The surface this nanobody covers is almost entirely helical. It belongs to prefoldin subunit 2 from a yeast of the family Debaryomycetaceae, and it is made of two stretches that lie far apart in sequence, with charged, polar and a few hydrophobic side chains on display.

Here is the target: MSTNAEKEQISQKLQQQYNIYQENIAELENQLSSVSMQINEHVIVENTLNGIPAEEKKNRKCFKMIGGVLVNKTVDEVLNILKEEVATLTEQRAKAEAELTKNRKELEKWKTSNHIKIIRGNQPV

And here is the starting nanobody: DVQLVESGGGLVQPGGSLRLSCAASESLSNYALMAWYRQGPGEQRELVAVILNAGNTDYADSVKGRFTISRDNAKNMVYLLMSNLRPEDTAVYYCNRGRYGPWGQGTQVTVSS

Backbone model:
């Protein structure tokens, strides 16, 4: 039989672990939002550049920020770079989505294993 | 709560390199991500780099291509390798498991021309 001090310490540890899960999930959601915004920005630029006539894409110059330095590239070269960057970002998004799903499942398993009832206001959560 | 101790800062010339270290008191695998932040004089703390438990990384635009975040779960360490440093990179650098506290003392990086 646990003492009152032991029961309070256990409750504090459970609350801390719940907070860690919630914070982990919130950070993964922020990362997904950030990656999704980057993909959308790339797609917008791609659509704009694809509106340029095909013969101009090989010769027309534009500037691209690479490693903090503006470099001179043709439209066609920038389109290839953007395509590669979108592929990388899409892979990153998929990994973050999988990690988020994993963390949500772990939280639910943890709640069940510890018989956790989260009350928000006057209702169980 | 995890304790995080940053180290490896110092004075460096523009174009130089430094490797920052972050020692954690608990297993890093408990956290979905680890991150580096920085705070310049009179500025808000800003995100610099993040590494997820799965190993994927992301960076602030201002440091992409120059900084590399990594982790060593066996040693409970997070690293920030900084290359081609600029005066604008001058700040106190912090390691954390996201933007939620607690924060350590940080490590000062000064890039002087």
């Amino acid at each position: 039989m646990s003492t009152n001090a032991e029961k309070e310490q256990i409750s504090q540890k459970l609350q801390q672990q719940y907070n860690i899960y919630q914070e982990n999930i919130a950070e993964l959601e922020n990362q997904l939002s950030s990656v999704s915004m980057q993909i959308n920005e790339h797609v917008i630029v791609e659509n704009t550049l694809n509106g340029i006539p095909a013969e101009e894409k090989k010769n027309r110059k534009c500037f691209k920020m690479i490693g903090g330095v503006l470099v001179n590239k043709t439209v066609d070269e920038v389109l290839n770079i953007l395509k590669e960057e979108v592929a990388t970002l899409t892979e990153q998004r998929a990994k973050a989505e999988a990690e988020l799903t994993k963390n949500r499942k772990e939280l639910e398993k943890w709640k069940t294993s510890n018989h956790i009832k989260i009350i928000r206001g006057n209702q169980p959560v | 709560d995890v304790q995080l101790v940053e180290s490896g800062g110092g004075l460096v010339q523009p174009g130089g390199s430094l490797r920052l270290s972050c020692a954690a008191s608990e297993s890093l695998s408990n956290y979905a991500l680890m991150a580096w932040y920085r705070q310049g004089p009179g500025e808000q703390r800003e995100l610099v780099a993040v590494i997820l438990n799965a190993g994927n990384t992301d960076y602030a635009d201002s440091v992409k291509g120059r900084f590399t975040i990594s982790r060593d779960n066996a040693k409970n360490m997070v690293y920030l390798l900084m290359s081609n440093l600029r005066p604008e990179d001058t700040a106190v650098y912090y390691c954390n498991r996201g933007r939620y506290g607690p924060w350590g003392q940080g490590t000062q990086v000064t890039v002087s021309s």

We number each chain sequentially, without an antibody numbering scheme. Every structure is computed, and every outcome is a computational prediction of binding, not a measurement.

At the outset, the nanobody's CDR1 lies against the target's I20, N24, E27 and L28. CDR3 meets the target's E23 and E27, while CDR2 reaches across to Q92, K95 and A96. Each design changes the nanobody that is best so far, which we call the incumbent, and is compared with it.

We begin in CDR3 with R99Y. The arginine lies against the target's E27 and forms a salt bridge with it. The calculation strongly disfavors this design. It yields no reliable placement on the target, so we have no new contacts to inspect. Tyrosine is neutral, and losing a positive charge beside an acidic surface is a plausible cost.

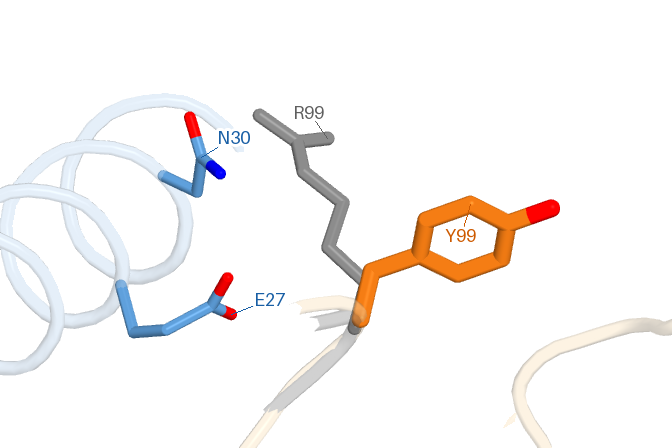
R99Y overlaid on the earlier pose near the target's E27 and N30, with the old side chain gray, the new one orange and target residues blue. In every panel, a dashed line is a polar contact in that particular model; the description keeps to bonds found in a majority of the models.

The next design combines L52S, N53E and R99N. In CDR2, L52 rests on the target's L28 and A96, and N53 grazes its E99 and K102; R99 has the salt bridge we just saw. Binding is predicted to be far weaker, with no dependable model of the complex. The design gives up a hydrophobic contact, adds an acid near a glutamate and removes a positive charge, and we cannot separate those effects.

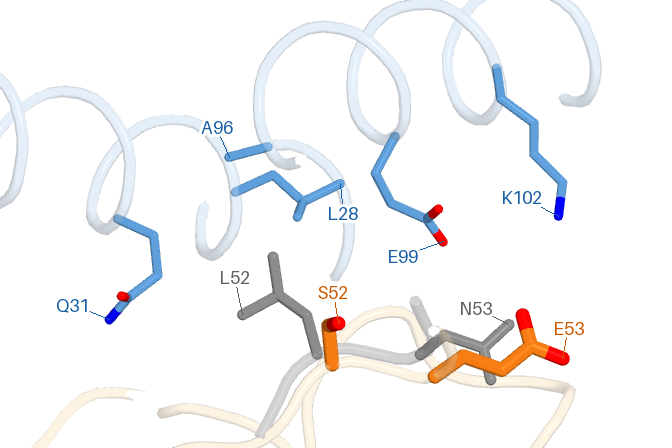
L52S and N53E overlaid on the earlier pose, with the target's L28, A96, E99 and K102.

Now take L33N, V50G and N56S together. L33 in CDR1 lies against the target's E27, while in CDR2, V50 just brushes the target's Q31 and N56 leans on its K95. The modelled interface improves, and this becomes the incumbent. N33 keeps the contact with E27 and adds a hydrogen bond to Q31, G50 has no lasting contact, and S56 still leans on K95. An amide plausibly suits these polar neighbors better than leucine does, though no single change can take the credit. Notice that the gain comes even as the nanobody's R99 and Y100 let go of E27.

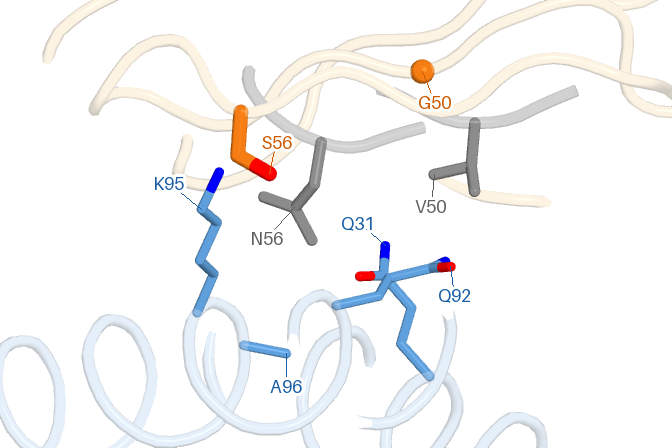
N56S and V50G, with the target's Q31, Q92, K95 and A96.

On that background comes N53S, at a CDR2 asparagine that only skims the target's E99. The change is computed to be very unfavorable, and the serine variant has no convincing position on the target. So faint a contact does not explain the loss; perhaps asparagine helps shape the loop.

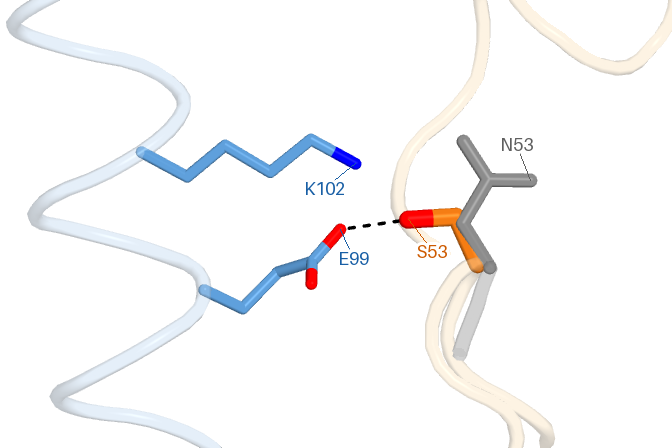
N53S, with the target's E99 and K102.

In CDR3, R97F replaces the arginine that forms a salt bridge with the target's E23. The modelled interface deteriorates sharply, leaving no trustworthy pose. Phenylalanine offers a carboxylate neither charge nor a conventional hydrogen bond, which is the likely difficulty.

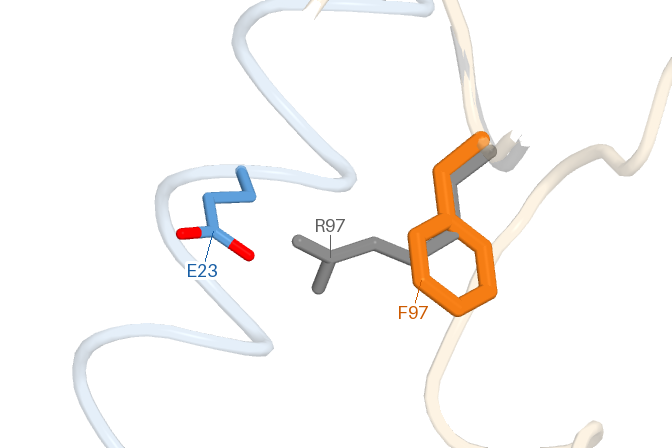
R97F overlaid on the earlier pose, with the target's E23.

Next is D58T in CDR2, where the incumbent's aspartate makes a hydrogen bond to the target's Q92. This design is predicted to bind more tightly and takes over as incumbent. The threonine rests against Q92, and the hydrogen bond is gone. A small neutral side chain may be easier to bring up to this surface than a charged one, particularly as the target site is rich in glutamates.

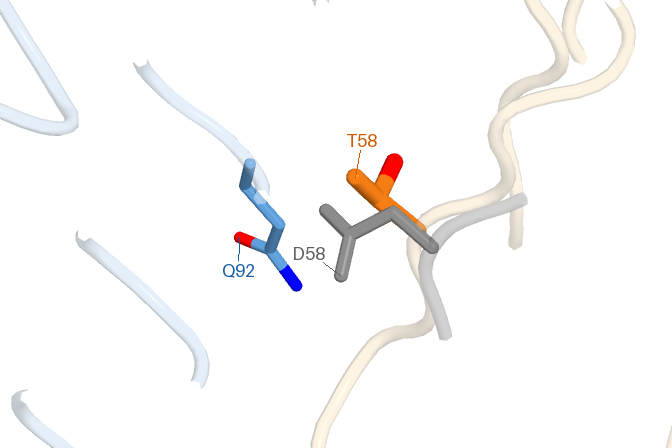
D58T, with the target's Q92.

With T58 in place, N53S comes up again, the asparagine still in only glancing contact with the target's E99. It is heavily disfavored by the calculation, and again no binding arrangement is well supported. The same result on two backgrounds suggests that N53 has a role its contacts do not reveal.

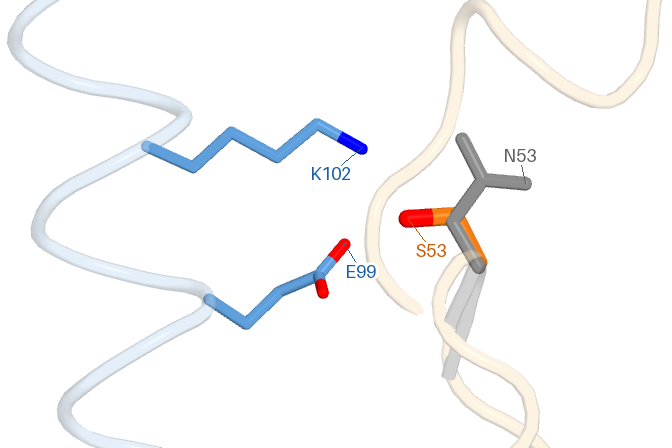
N53S overlaid on the earlier pose, with the target's E99 and K102.

Over in CDR1, Y31F removes only the hydroxyl from a ring that sits against the target's I20. The design is predicted to bind much worse, and its placement becomes uncertain. Phenylalanine should be able to make the same hydrophobic contact, so the contacts leave this unexplained. The hydroxyl may help keep the ring's outer edge solvated or the loop in position.

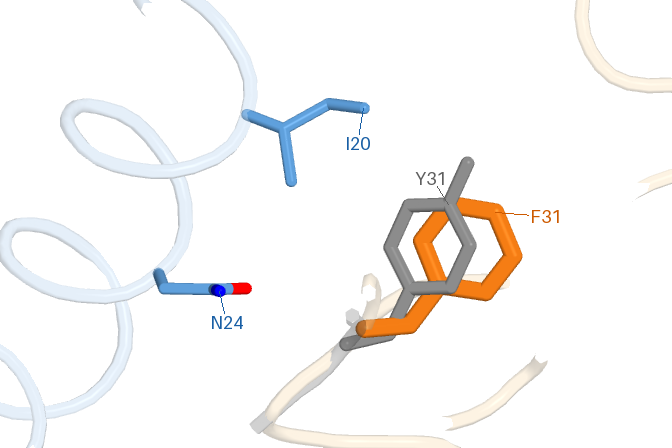
Y31F overlaid on the earlier pose, with the target's I20 and N24.

Consider L52Q. In the incumbent, this CDR2 leucine lightly touches the target's L28, Q31, K95, A96 and E99, spanning both helical stretches. The change is computed to be highly unfavorable, and no credible complex emerges. L28 and A96 offer a small nonpolar patch, which probably suits leucine better than a polar side chain such as glutamine or the earlier serine.

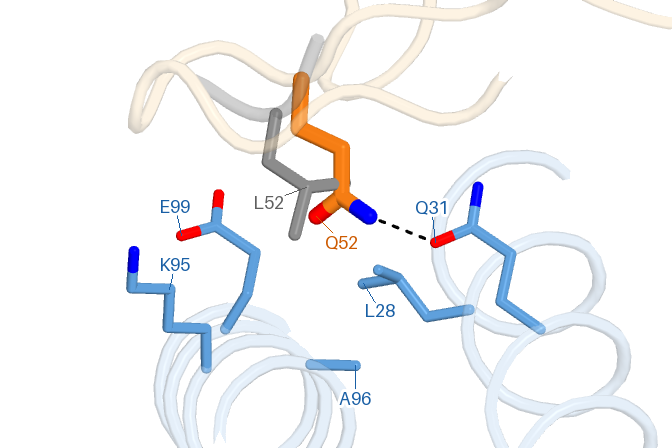
L52Q, with the target's L28, Q31, K95, A96 and E99.

Further along CDR2, S56A takes the hydroxyl off a serine that leans on the target's K95. Predicted binding is weaker. Alanine still touches K95, and the nanobody's L52 even gains a firmer contact with the target's A96, so the contacts do not account for the decline. A small polar group may simply be more comfortable beside the lysine.

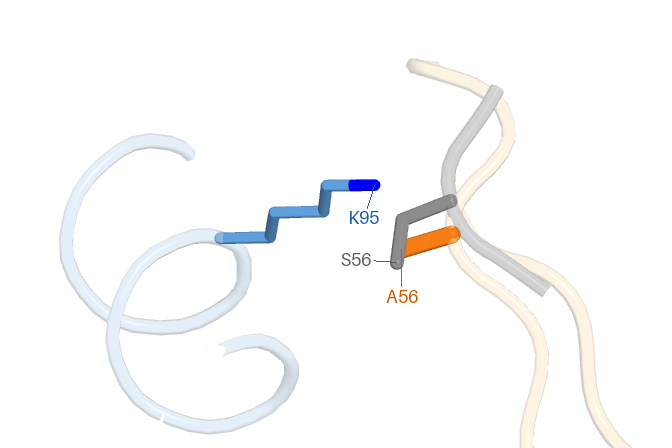
S56A, with the target's K95.

A54P acts on the same loop, where alanine makes only a passing contact with the target's E99. The modelled interface deteriorates badly, and the nanobody has no well-defined position. Proline restricts the backbone and removes its amide hydrogen, so it may be incompatible with the shape of this turn.

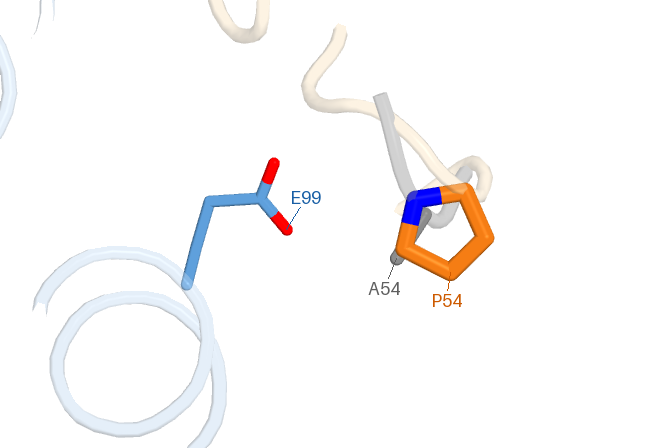
A54P overlaid on the earlier pose, with the target's E99.

We return to the arginine paired with the target's E23, this time with R97N. The calculation disfavors it by a wide margin and finds no reliable pose. Asparagine can donate hydrogen bonds, but it is short and uncharged, so polarity alone seems not to be enough here.

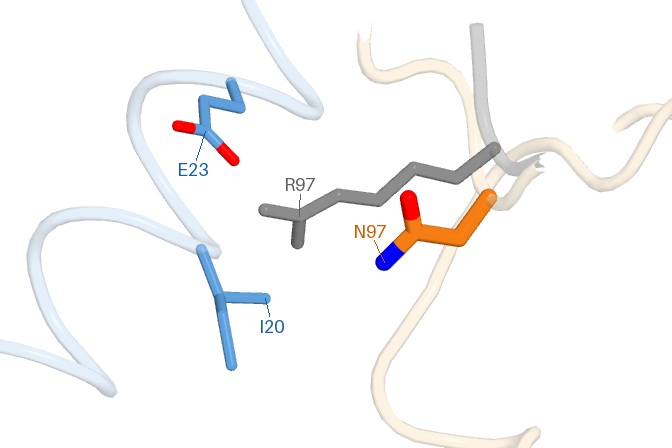
R97N overlaid on the earlier pose, with the target's I20 and E23.

Then comes R99L, at an arginine that no longer has any persistent contact with the target. The design is predicted to bind far more weakly, without a dependable bound structure. A lost salt bridge cannot be the reason now. Every replacement we have seen here removes the charge, so R99 may attract the acidic helix from a distance, or it may support the conformation of CDR3.

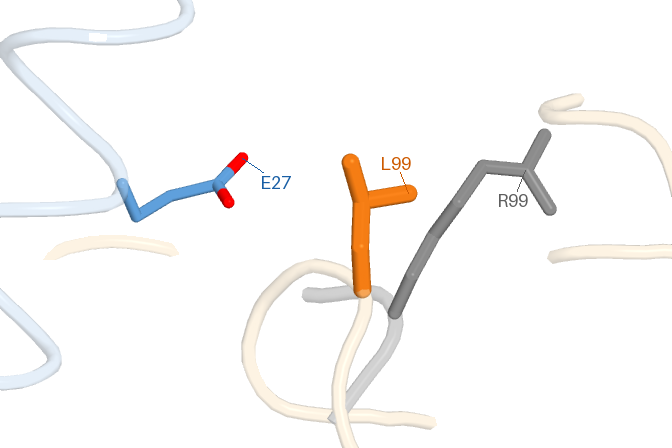
R99L overlaid on the earlier pose, with the target's E27.

A54H puts a histidine where the CDR2 alanine grazes the target's E99. This is computed to be very unfavorable, and the complex cannot be modelled with confidence. The rigid ring may be hard to accommodate so close to the helix, although we have no contacts to confirm it.

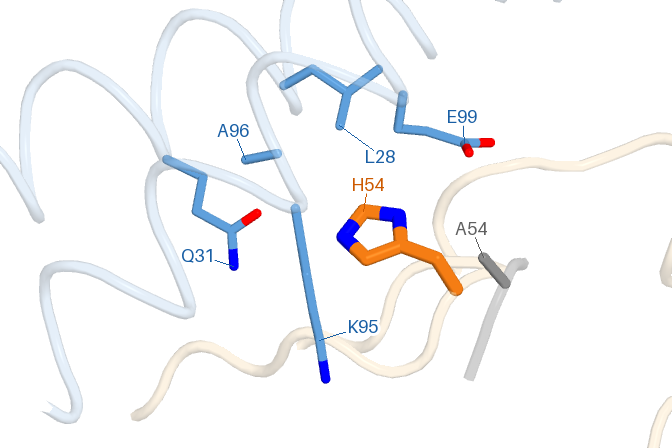
A54H, with the target's L28, Q31, K95, A96 and E99.

With R97S, a serine replaces the arginine in the salt bridge to the target's E23. Predicted binding is much worse, and the placement is again unresolved. Aromatic, amide and hydroxyl side chains have now all fared alike, which points to a need for arginine's charge and reach.

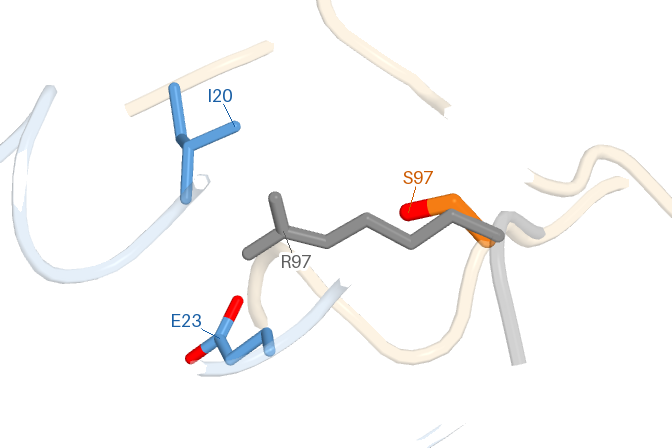
R97S overlaid on the earlier pose, with the target's I20 and E23.

The next design carries A32R, L52Y and R97E. A32 in CDR1 nestles against the target's N24 and L28, with a backbone hydrogen bond to N24. L52 sits lightly by the target's L28, A96 and their neighbors, and R97 pairs with its E23. The calculation strongly disfavors the combination and gives no convincing complex. The two bulkier residues could crowd the interface, and E97 would face a like charge, but we cannot apportion the loss.

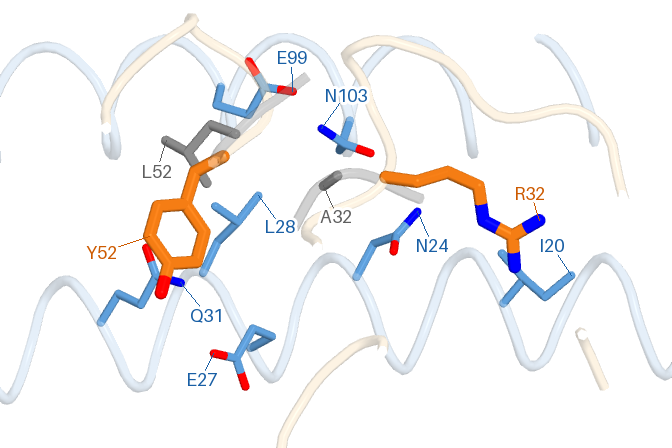
L52Y and A32R overlaid on the earlier pose, with the target's N24, E27, L28, Q31 and E99.

Now A54N, again at the alanine that just brushes the target's E99. The calculation favors this design, and it becomes the incumbent. The asparagine forms a hydrogen bond to the backbone of the target's K95, and the nanobody's L52 settles against the target's A96. A compact amide can apparently reach a polar partner here without proline's constraint or histidine's ring. Since the L52 contact also appeared with S56A, the hydrogen bond is the likelier source of the gain.

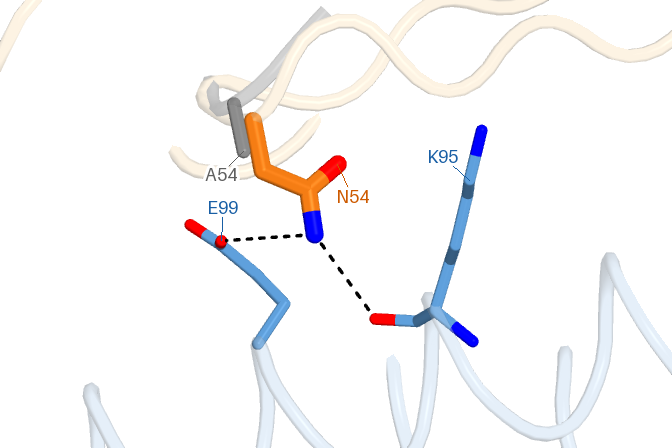
A54N, with the target's K95 and E99.

Y31F, N33L and S56N arrive together. Y31 rests on the target's I20, N33 touches its E27 and hydrogen bonds to Q31, and S56 leans on its K95. The modelled interface deteriorates severely, with no secure pose. Leucine cannot make the bond to Q31, but Y31F was already very costly alone, so we learn little about the two reversions.

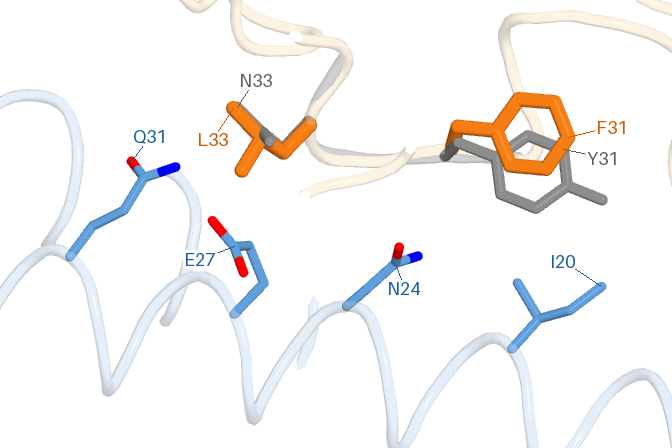
N33L and Y31F overlaid on the earlier pose, with the target's I20, N24, E27 and Q31.

Another design joins A32Q, S56D and T58S. A32 fits against the target's N24 and L28, with its backbone bonded to N24; S56 touches the target's K95, and T58 now only skims its Q92. It is predicted to bind far worse, and no reliable arrangement is found. Glutamine, like arginine, may be too large for position 32, though the other two changes could also contribute.

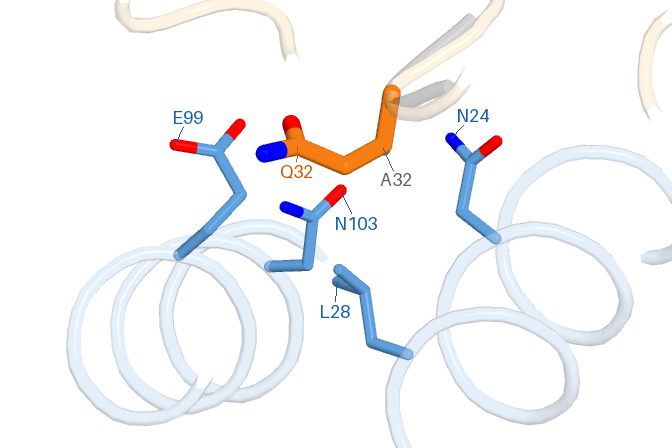
A32Q overlaid on the earlier pose, with the target's N24, L28, E99 and N103.

The best design overall therefore carries L33N, V50G, A54N, N56S and D58T. It is predicted to bind far better than the starting nanobody, with moderate confidence in the modelled interface.

Here is its sequence: DVQLVESGGGLVQPGGSLRLSCAASESLSNYANMAWYRQGPGEQRELVAGILNNGSTTYADSVKGRFTISRDNAKNMVYLLMSNLRPEDTAVYYCNRGRYGPWGQGTQVTVSS

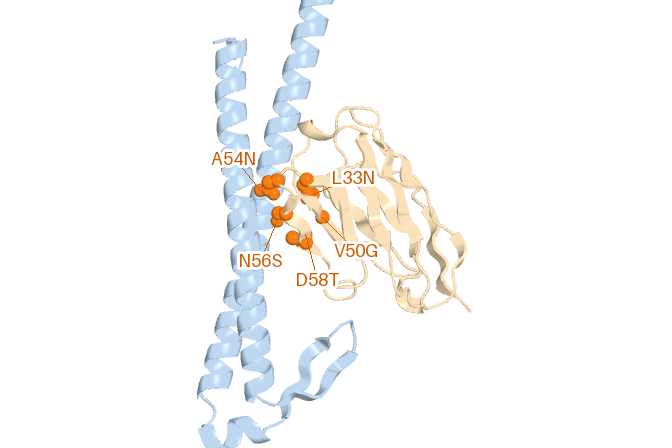
The whole final complex, with the target pale blue, the nanobody pale orange and the side chains that differ from the start as orange spheres.

So what does this target want from a binder? Along the first helical stretch, the predictions favor tyrosine at nanobody position 31 against the target's I20, and a CDR1 backbone that hydrogen bonds to the target's N24 from positions 30 and 32. They support a small residue at 32 and an amide at 33 to meet the target's Q31, although those positions were only changed alongside others, as was glycine at 50. In CDR3 they favor arginine at 97 for the salt bridge to the target's E23, and arginine at 99 even without a direct contact.

In CDR2, the predictions favor leucine at 52 on the target's L28 and A96, with compact, neutral, polar residues around it: asparagine at 53, asparagine at 54 for the backbone of the target's K95, serine at 56 beside that lysine, and threonine over aspartate at 58. They argue against removing either CDR3 arginine or the hydroxyl of Y31, making position 52 polar, or putting proline or histidine at 54. They also caution against treating a residue as free to change merely because it hardly contacts the target.